Scientist: How does an antibody grip a surface where oily aromatic rings lie beside charged side chains and exposed backbone? That is the problem posed by this transport-associated protein from Planctomycetales.

Target sequence: MEALAPACALVDHVHGLLSQSPHIAPRDLQVIADEGAVRLHGTVGSFFQKQMAQELLRRVDGVERIENLLQVNW

Starting Fv: VH: EVQLVESGGGLVQPGGSLRLSCAASGFTFSDYIIHWVRQAPGKGLEWVASILPEVDRTSYADSVKGRFTISADTSKNTAYLQMNSLRAEDTAVYYCARDGDHETSGLDDLAYWGQGTLVTVSS VL: DIQMTQSPSSLSASVGDRVTITCRASQSIKNFLAWYQQKPGKAPKLLIYSASRLQSGVPSRFSGSRSGTDFTLTISSLQPEDFATYYCQQAYLSLFQYTFGQGTKVEIK

Backbone model:
Amino acid sequence: MEALAPACALVDHVHGLLSQSPHIAPRDLQVIADEGAVRLHGTVGSFFQKQMAQELLRRVDGVERIENLLQVNW
Amino acid sequence: EVQLVESGGGLVQPGGSLRLSCAASGFTFSDYIIHWVRQAPGKGLEWVASILPEVDRTSYADSVKGRFTISADTSKNTAYLQMNSLRAEDTAVYYCARDGDHETSGLDDLAYWGQGTLVTVSS
Amino acid sequence: DIQMTQSPSSLSASVGDRVTITCRASQSIKNFLAWYQQKPGKAPKLLIYSASRLQSGVPSRFSGSRSGTDFTLTISSLQPEDFATYYCQQAYLSLFQYTFGQGTKVEIK
């Protein structure tokens, strides 16, 4: 059993993956995690980038459900 | 109101070709994944192909790779399924469908469907 | 490839019955599963997304749950309009690649 604070570690990991991705490039990214549900807020430049965030996160350990609320350039 | 309307179905001989159309309205066409899902008479649903028109990204079921081509014309808000080398097992009602709204987390499900168009492949 | 196996293939039930339909994934798909209802001659209708989330406009008698790779659609009190075929669907591997279960037909007894 992992001894880390699961929600904080998951948030940091997810935030890092999305922020460091050259293909997604989110702005004002906020990641909230609750018992394996991950909610994303922020802005991306295209619908493709929004979908790539979803594709990237689905296989991350600890991510059991995604609420993808990223806004595409309004 | 989101609407998807399929057309172009009909009777075709084995080895023949047919092009299906999916006319879309009520949403920004290029921003959503459009899927073709088919249903053989008395059978279940089978996903066929997908396209995200914004970037022309496509994917195909193994059963149709090399024979079917999905495409989109954003100026006409229409997706197409070009079906070549048709076989009897391609006989089905073909539905087009769209993923869920951007404002929800329903990106991995099919919230909107057309009425379907029947393709019959028979001698 | 991920296979989705539904059970039963068909069932008969009366109005007011509690109905349970099961879908099993061949590997973990976490909560990335949807349920659809289809009536004869009509397109499928989305009922449940993310394994347990009710789609807007769907009656609350429908619910979904997950235990490992087993997913359950429950109709708490069957109504006349619920006689239909139900399908599960996954898009876990890709948003561009889907798999449906083979369907479960719910018939009037």

Colleague: All structures and outcomes here are computed, not measured. Numbering is sequential along each chain. HC and LC mark the antibody's heavy and light chains, and unmarked residues are the target's.

Scientist: Is binding lower or higher after HC Glu103→Pro and Leu107→Pro with LC Lys30→Gly and Leu93→Gly?

Colleague: Far lower, by prediction, with no reliable pose. In the baseline, HC Leu107 rests on Phe47 and Gln54, while LC Lys30 hydrogen-bonds to the backbone of Arg58, Val60 and Val63. Glycine cannot replace that amine, though any of the substitutions could contribute.

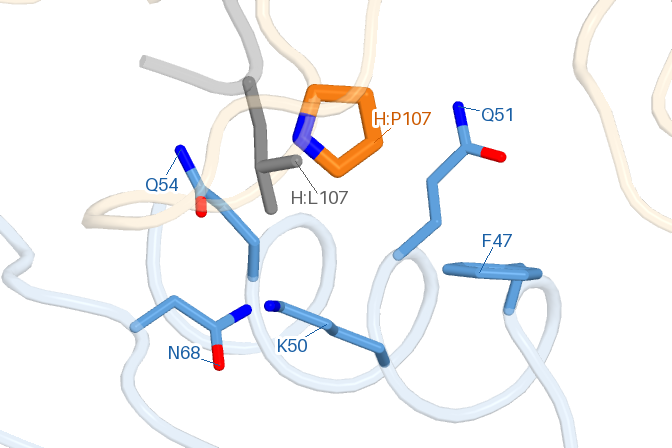
HC Leu107→Pro near Phe47 and Gln54, with the old side chain gray, the new orange and target residues blue. Only one of the repeated predictions is pictured each time, with dashes for its possible hydrogen bonds; some don't hold up in repeat predictions, and the text doesn't count them.

Scientist: Would HC Arg57→Tyr and Thr104→Asn with LC Lys30→Arg and Asn31→Tyr make binding worse or better?

Colleague: Much worse, as modelled, and the placement is uncertain. Both HC positions only graze the target, whereas both LC positions bond to its backbone. Arginine keeps the charge but may not fit where lysine's compact tip does.

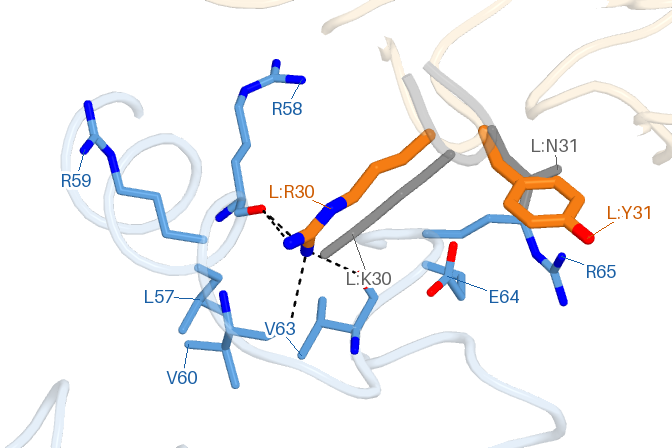
LC Lys30→Arg and Asn31→Tyr beside Arg58, Val60, Val63 and Glu64.

Scientist: Which way does affinity move with HC Gly106→Ser and LC Leu95→Ile?

Colleague: It essentially stays put in the prediction. HC position 106 makes no lasting contact either way. LC Ile95 loses Gln54 but retains Gln51, Glu55 and Arg58, so the baseline stands.

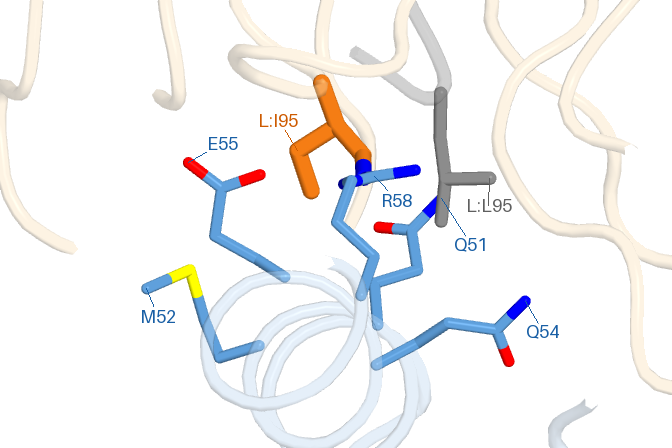
LC Leu95→Ile among Gln51, Gln54, Glu55 and Arg58.

Scientist: What would you anticipate from HC Leu52→Ile with LC Asn31→Phe and Tyr92→Pro?

Colleague: A predicted decline, without a dependable pose. Phenylalanine cannot make LC Asn31's side-chain bond to Glu64, and proline lacks the ring that LC Tyr92 lays against Arg58 and Arg59. The HC substitution also reshapes a Phe48 contact.

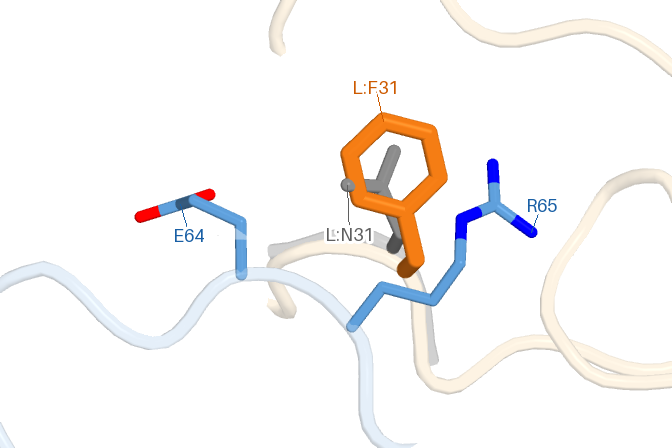
LC Asn31→Phe next to Glu64 and Arg65.

Scientist: Are HC Asp31→Ser, Ile33→Val and Val55→Ile with LC Phe32→Leu bad news?

Colleague: Yes, very bad for predicted binding, and no clear pose emerges. The original HC residues touch Phe47, Gln51 and Phe48 respectively. LC Phe32 spans Arg58, Glu64 and Ile66, a surface leucine may cover poorly.

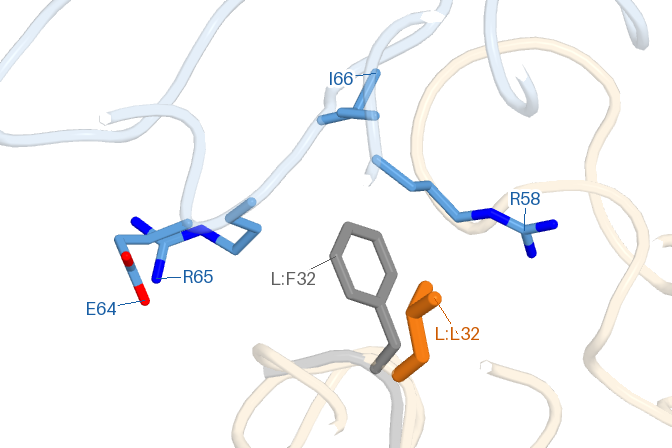
LC Phe32→Leu overlaid on the earlier pose, near Arg58, Glu64 and Ile66.

Scientist: Is binding lower or higher after HC Gly100→Asn and LC Leu95→Ile?

Colleague: Higher, by prediction, so both enter the baseline. LC Ile95 packs only on Gln51 and keeps its backbone bond to Glu55, while LC Phe32 gains Arg65. HC Asn100 makes no stable contact. Since the isoleucine appeared in a neutral mutant, asparagine may help by shaping its loop.

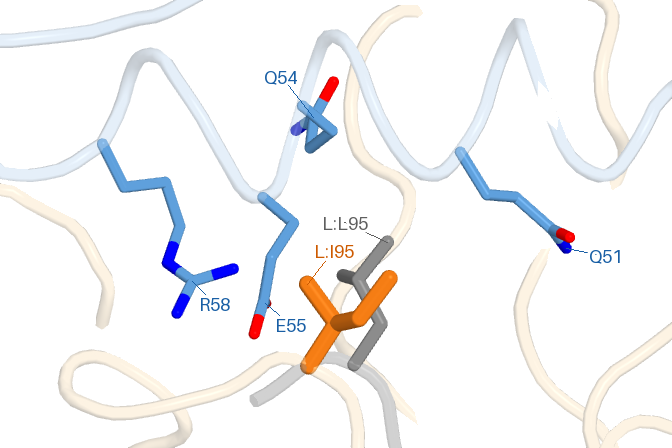
LC Leu95→Ile near Gln51 and Glu55.

Scientist: Would HC Asp31→Tyr and Asp108→Arg with LC Asn31→His and Tyr92→Lys be worse or better?

Colleague: Far worse in the model, which cannot place this mutant confidently. Contacts with Phe47 and Glu64 are at stake. HC position 108 and LC position 92 both lie near Arg58, so their new positive charges may be repelled.

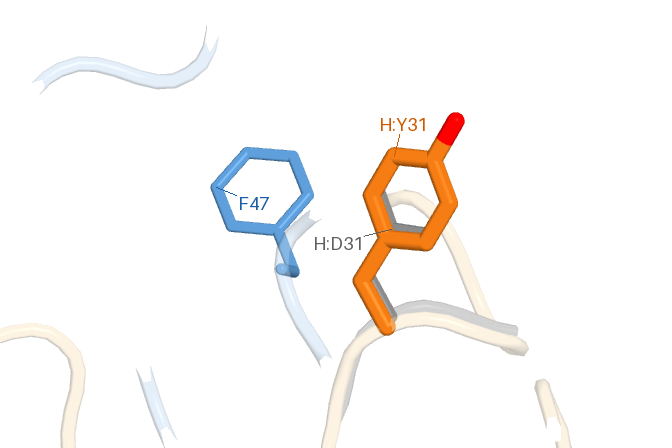
HC Asp31→Tyr overlaid on the earlier pose, beside Phe47.

Scientist: Where does affinity go with HC His102→Pro and Leu107→Val?

Colleague: Downward, as computed. HC Pro102 trades Phe47 for packing on Lys50 and Asn68. The shorter HC Val107 loses those two and keeps only Gln54. LC Asn31 also loses its backbone pairing with Glu64, suggesting a wider shift.

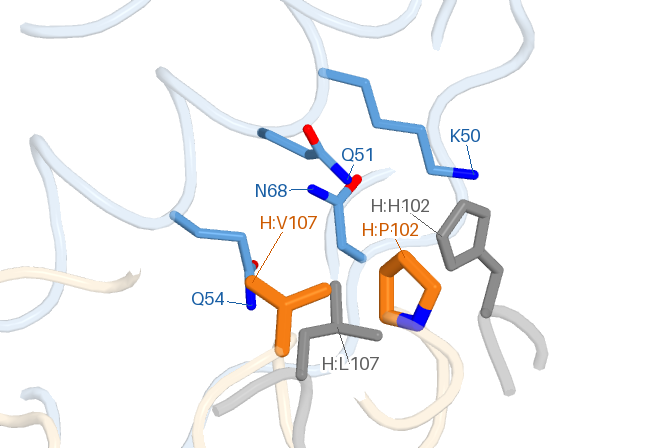
HC His102→Pro and Leu107→Val near Lys50, Gln54 and Asn68, with the old binder overlaid on the new pose.

Scientist: What should follow from HC His102→Gln with LC Phe32→Trp and Ser94→His?

Colleague: A decline in predicted binding. HC Gln102 preserves histidine's contacts, so the LC substitutions look likelier causes. LC Trp32, although larger, loses Glu64 and Arg65, and LC His94 gives up serine's hydrogen bond to Glu55.

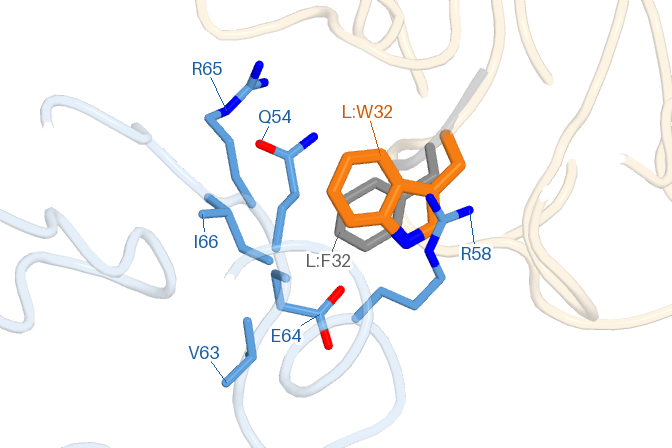
LC Phe32→Trp among Arg58, Glu64, Arg65 and Ile66.

Scientist: Is HC Leu107→Val with LC Asn31→Tyr and Leu93→Thr bad news?

Colleague: No, it is a large predicted gain and becomes the baseline. LC Tyr31 loses a side-chain hydrogen bond but packs on Glu64 as well as Arg65, keeping the backbone pairing. HC Val107 exchanges Lys50 and Asn68 for Gln51, and LC Thr93 retains the backbone bond to Arg59. LC Ser52 now bonds to Arg65. Both valine and tyrosine appeared in poorer mutants, so context seems to matter.

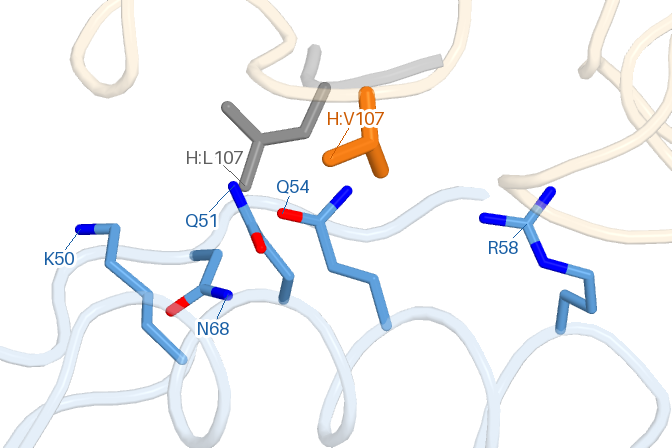
HC Leu107→Val near Lys50, Gln51, Gln54 and Asn68.

Scientist: Is binding lower or higher after LC Phe32→Leu and Ile95→Pro?

Colleague: Much lower, the model says. LC Leu32 keeps Arg58 but loses Ile66. LC Pro95 only brushes Gln51 and Glu55, and the backbone bond to Glu55 disappears, plausibly because proline has no amide hydrogen to donate.

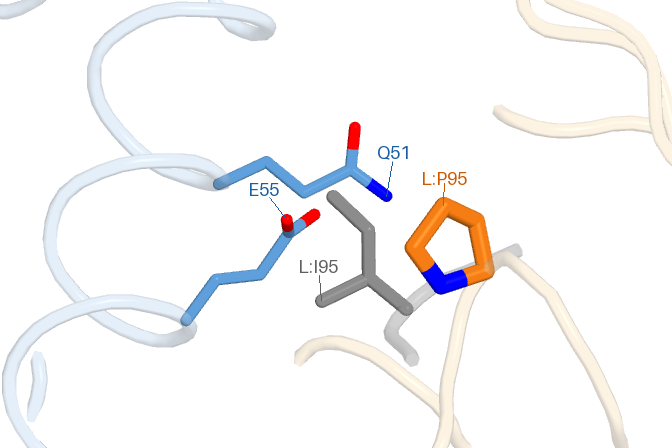
LC Ile95→Pro beside Gln51 and Glu55, with the old binder overlaid on the new pose.

Scientist: Would HC His102→Tyr and LC Phe96→Tyr make it worse or better?

Colleague: Worse, by prediction. Both tyrosines hydrogen-bond to Gln51, and HC Tyr102 adds packing on Lys50. But HC Asp31 loses its bond to Gln51, and LC Tyr31 its backbone pairing with Glu64. The new bonds may simply displace existing ones.

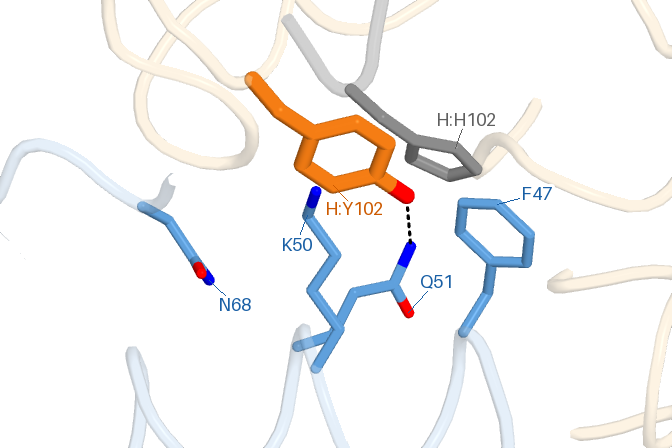
HC His102→Tyr among Phe47, Lys50 and Gln51.

Scientist: Which way does affinity move with HC His102→Pro plus LC Tyr31→Asn and Ala91→Ser?

Colleague: Sharply downward in the prediction. HC Pro102 keeps Phe47 and adds Val72, and LC Ser91 preserves the backbone bond to Arg58. Suspicion falls on LC Asn31, which loses packing and backbone pairing with Glu64, while the LC Ser52 bond to Arg65 goes too.

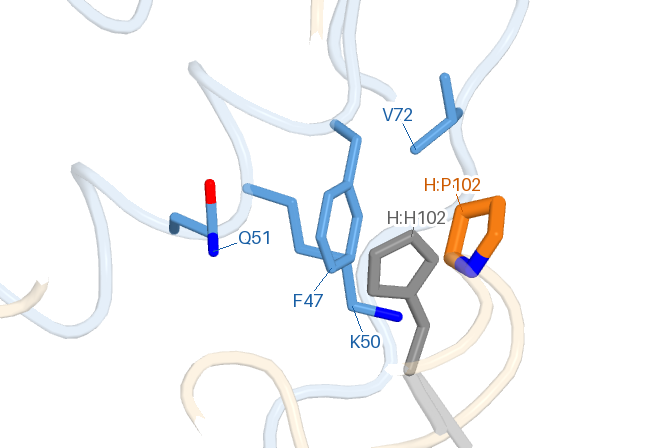
HC His102→Pro near Phe47, Lys50 and Val72.

Scientist: What would you anticipate from LC Ser50→Arg and Thr93→Arg?

Colleague: A steep predicted decline, with no trustworthy pose. The original residues make backbone bonds to Arg65 and Arg59 respectively. Each substitution therefore puts an arginine beside an arginine, which probably brings repulsion and crowding.

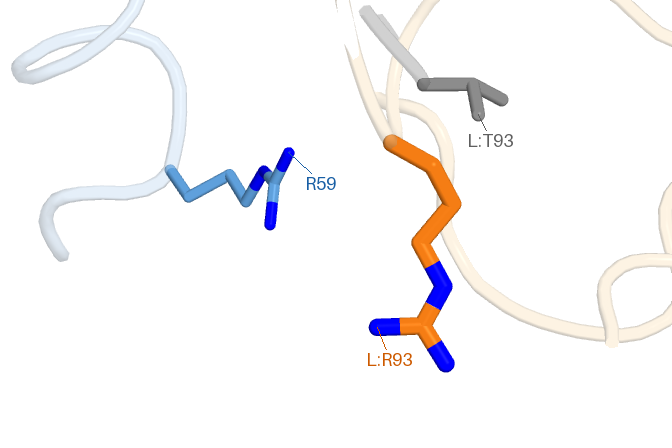
LC Thr93→Arg next to Arg59.

Scientist: Are LC Tyr31→Asp, Tyr92→Phe and Ser94→Gly bad news?

Colleague: Yes, modelled binding falls. LC Asp31 forms a salt bridge with Arg65 but sits close to the negative Glu64, which may cancel the benefit. LC Phe92 loosens its hold on Arg59, and LC Gly94 has no hydroxyl for Glu55.

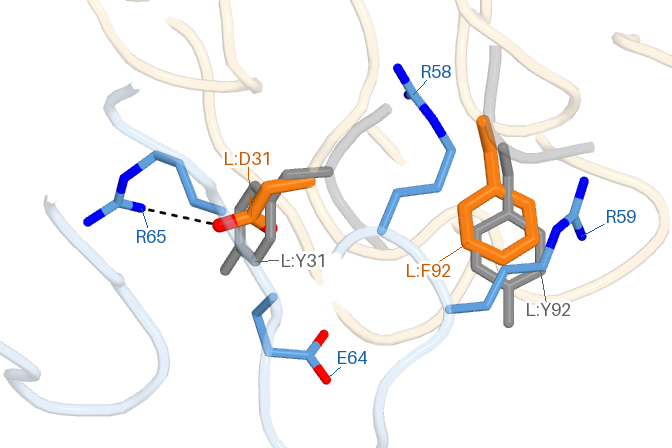
LC Tyr31→Asp and Tyr92→Phe near Arg58, Arg59, Glu64 and Arg65.

Scientist: Is binding lower or higher after HC Leu52→Val and His102→Pro with LC Ala91→Ser and Tyr92→Ile?

Colleague: Higher, as computed, and all join the baseline. HC Pro102 now packs on Phe47, Val72 and Trp74 and bonds through its backbone to Lys50. HC Val52 keeps Phe48, LC Ser91 keeps Arg58, and LC Ile92 makes little contact. Covering more nonpolar surface may explain the gain, though this proline also appears in poorer mutants.

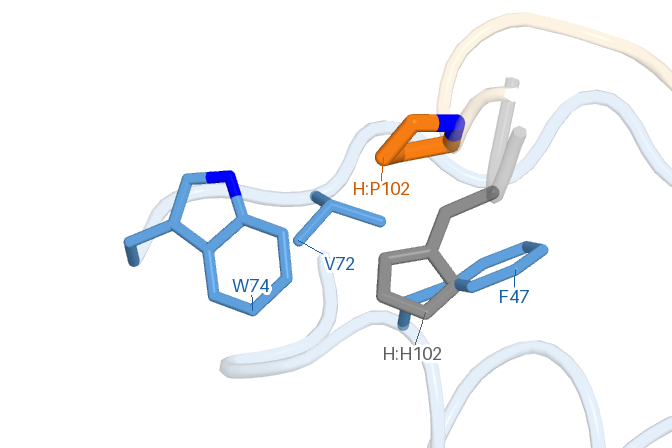
HC His102→Pro against Phe47, Val72 and Trp74, with the old binder overlaid on the new pose.

Scientist: Would HC Asp31→Gly and Ile33→Val with LC Tyr31→Trp and Ile95→Val be worse or better?

Colleague: Worse, by prediction. HC Gly31 trades Trp74 for a backbone bond to Phe48, HC Val33 loses Phe48, and LC Trp31 loses Glu64. LC Val95 keeps its contacts and adds packing on Glu55, so it seems the least likely cause.

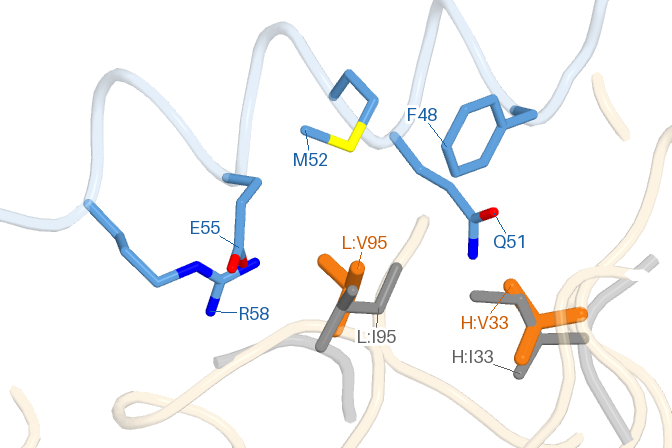
LC Ile95→Val and HC Ile33→Val near Phe48, Gln51 and Glu55.

Scientist: Where does affinity go with HC Asn100→Thr and Pro102→Ala plus LC Ser52→Thr?

Colleague: Far downward in the model. HC Ala102 loses Val72, LC Thr52 loses the bond to Arg65, and HC position 100 still only skims Phe47. Such modest changes do not fully explain the drop.

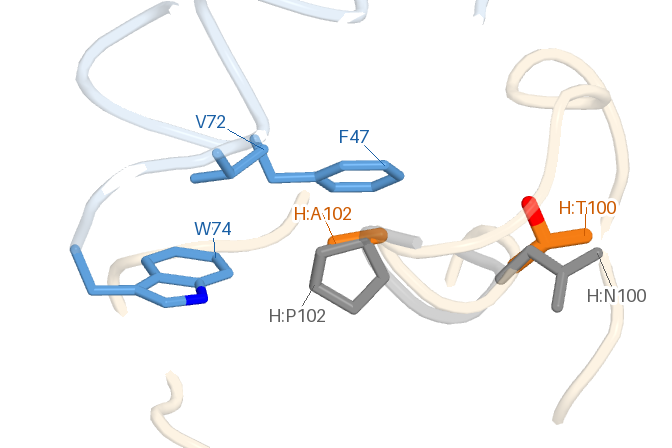
HC Pro102→Ala and Asn100→Thr near Phe47, Val72 and Trp74.

Scientist: Which design comes out best overall?

Colleague: The one carrying HC Val52, Asn100, Pro102 and Val107 with LC Tyr31, Ser91, Ile92, Thr93 and Ile95. It is predicted to bind far better than the start, with a confidently modelled interface.

Final Fv: VH: EVQLVESGGGLVQPGGSLRLSCAASGFTFSDYIIHWVRQAPGKGLEWVASIVPEVDRTSYADSVKGRFTISADTSKNTAYLQMNSLRAEDTAVYYCARDNDPETSGVDDLAYWGQGTLVTVSS VL: DIQMTQSPSSLSASVGDRVTITCRASQSIKYFLAWYQQKPGKAPKLLIYSASRLQSGVPSRFSGSRSGTDFTLTISSLQPEDFATYYCQQSITSIFQYTFGQGTKVEIK

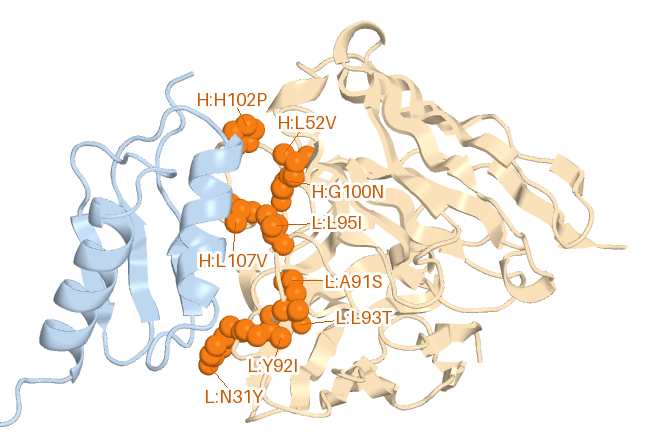
The final complex, with the target pale blue, the binder pale orange and side chains that differ from the start as orange spheres.

Scientist: So what does this target want from a binder?

Colleague: The predictions favor compact nonpolar side chains around Phe47, Phe48, Val72 and Trp74, supplied by HC Ile33, Val52, Pro102 and Val107. On the charged side, they favor LC Lys30's amine reaching the backbone, LC Tyr31 lying along Glu64 and Arg65, and LC Phe32 covering Arg58 and Ile66. LC Ser52 offers Arg65 a small hydroxyl, and LC Ile95 packs on Gln51 while its backbone bonds to Glu55. Salt bridges join HC Asp108 to Arg58, LC Arg53 to Glu67 and LC Arg66 to Glu64.

They disfavor new positive charges near the target's arginines, proline at LC position 95, resizing LC Phe32, and losing the backbone pairing with Glu64. Because these substitutions come in groups, the predictions support combinations more firmly than any single residue.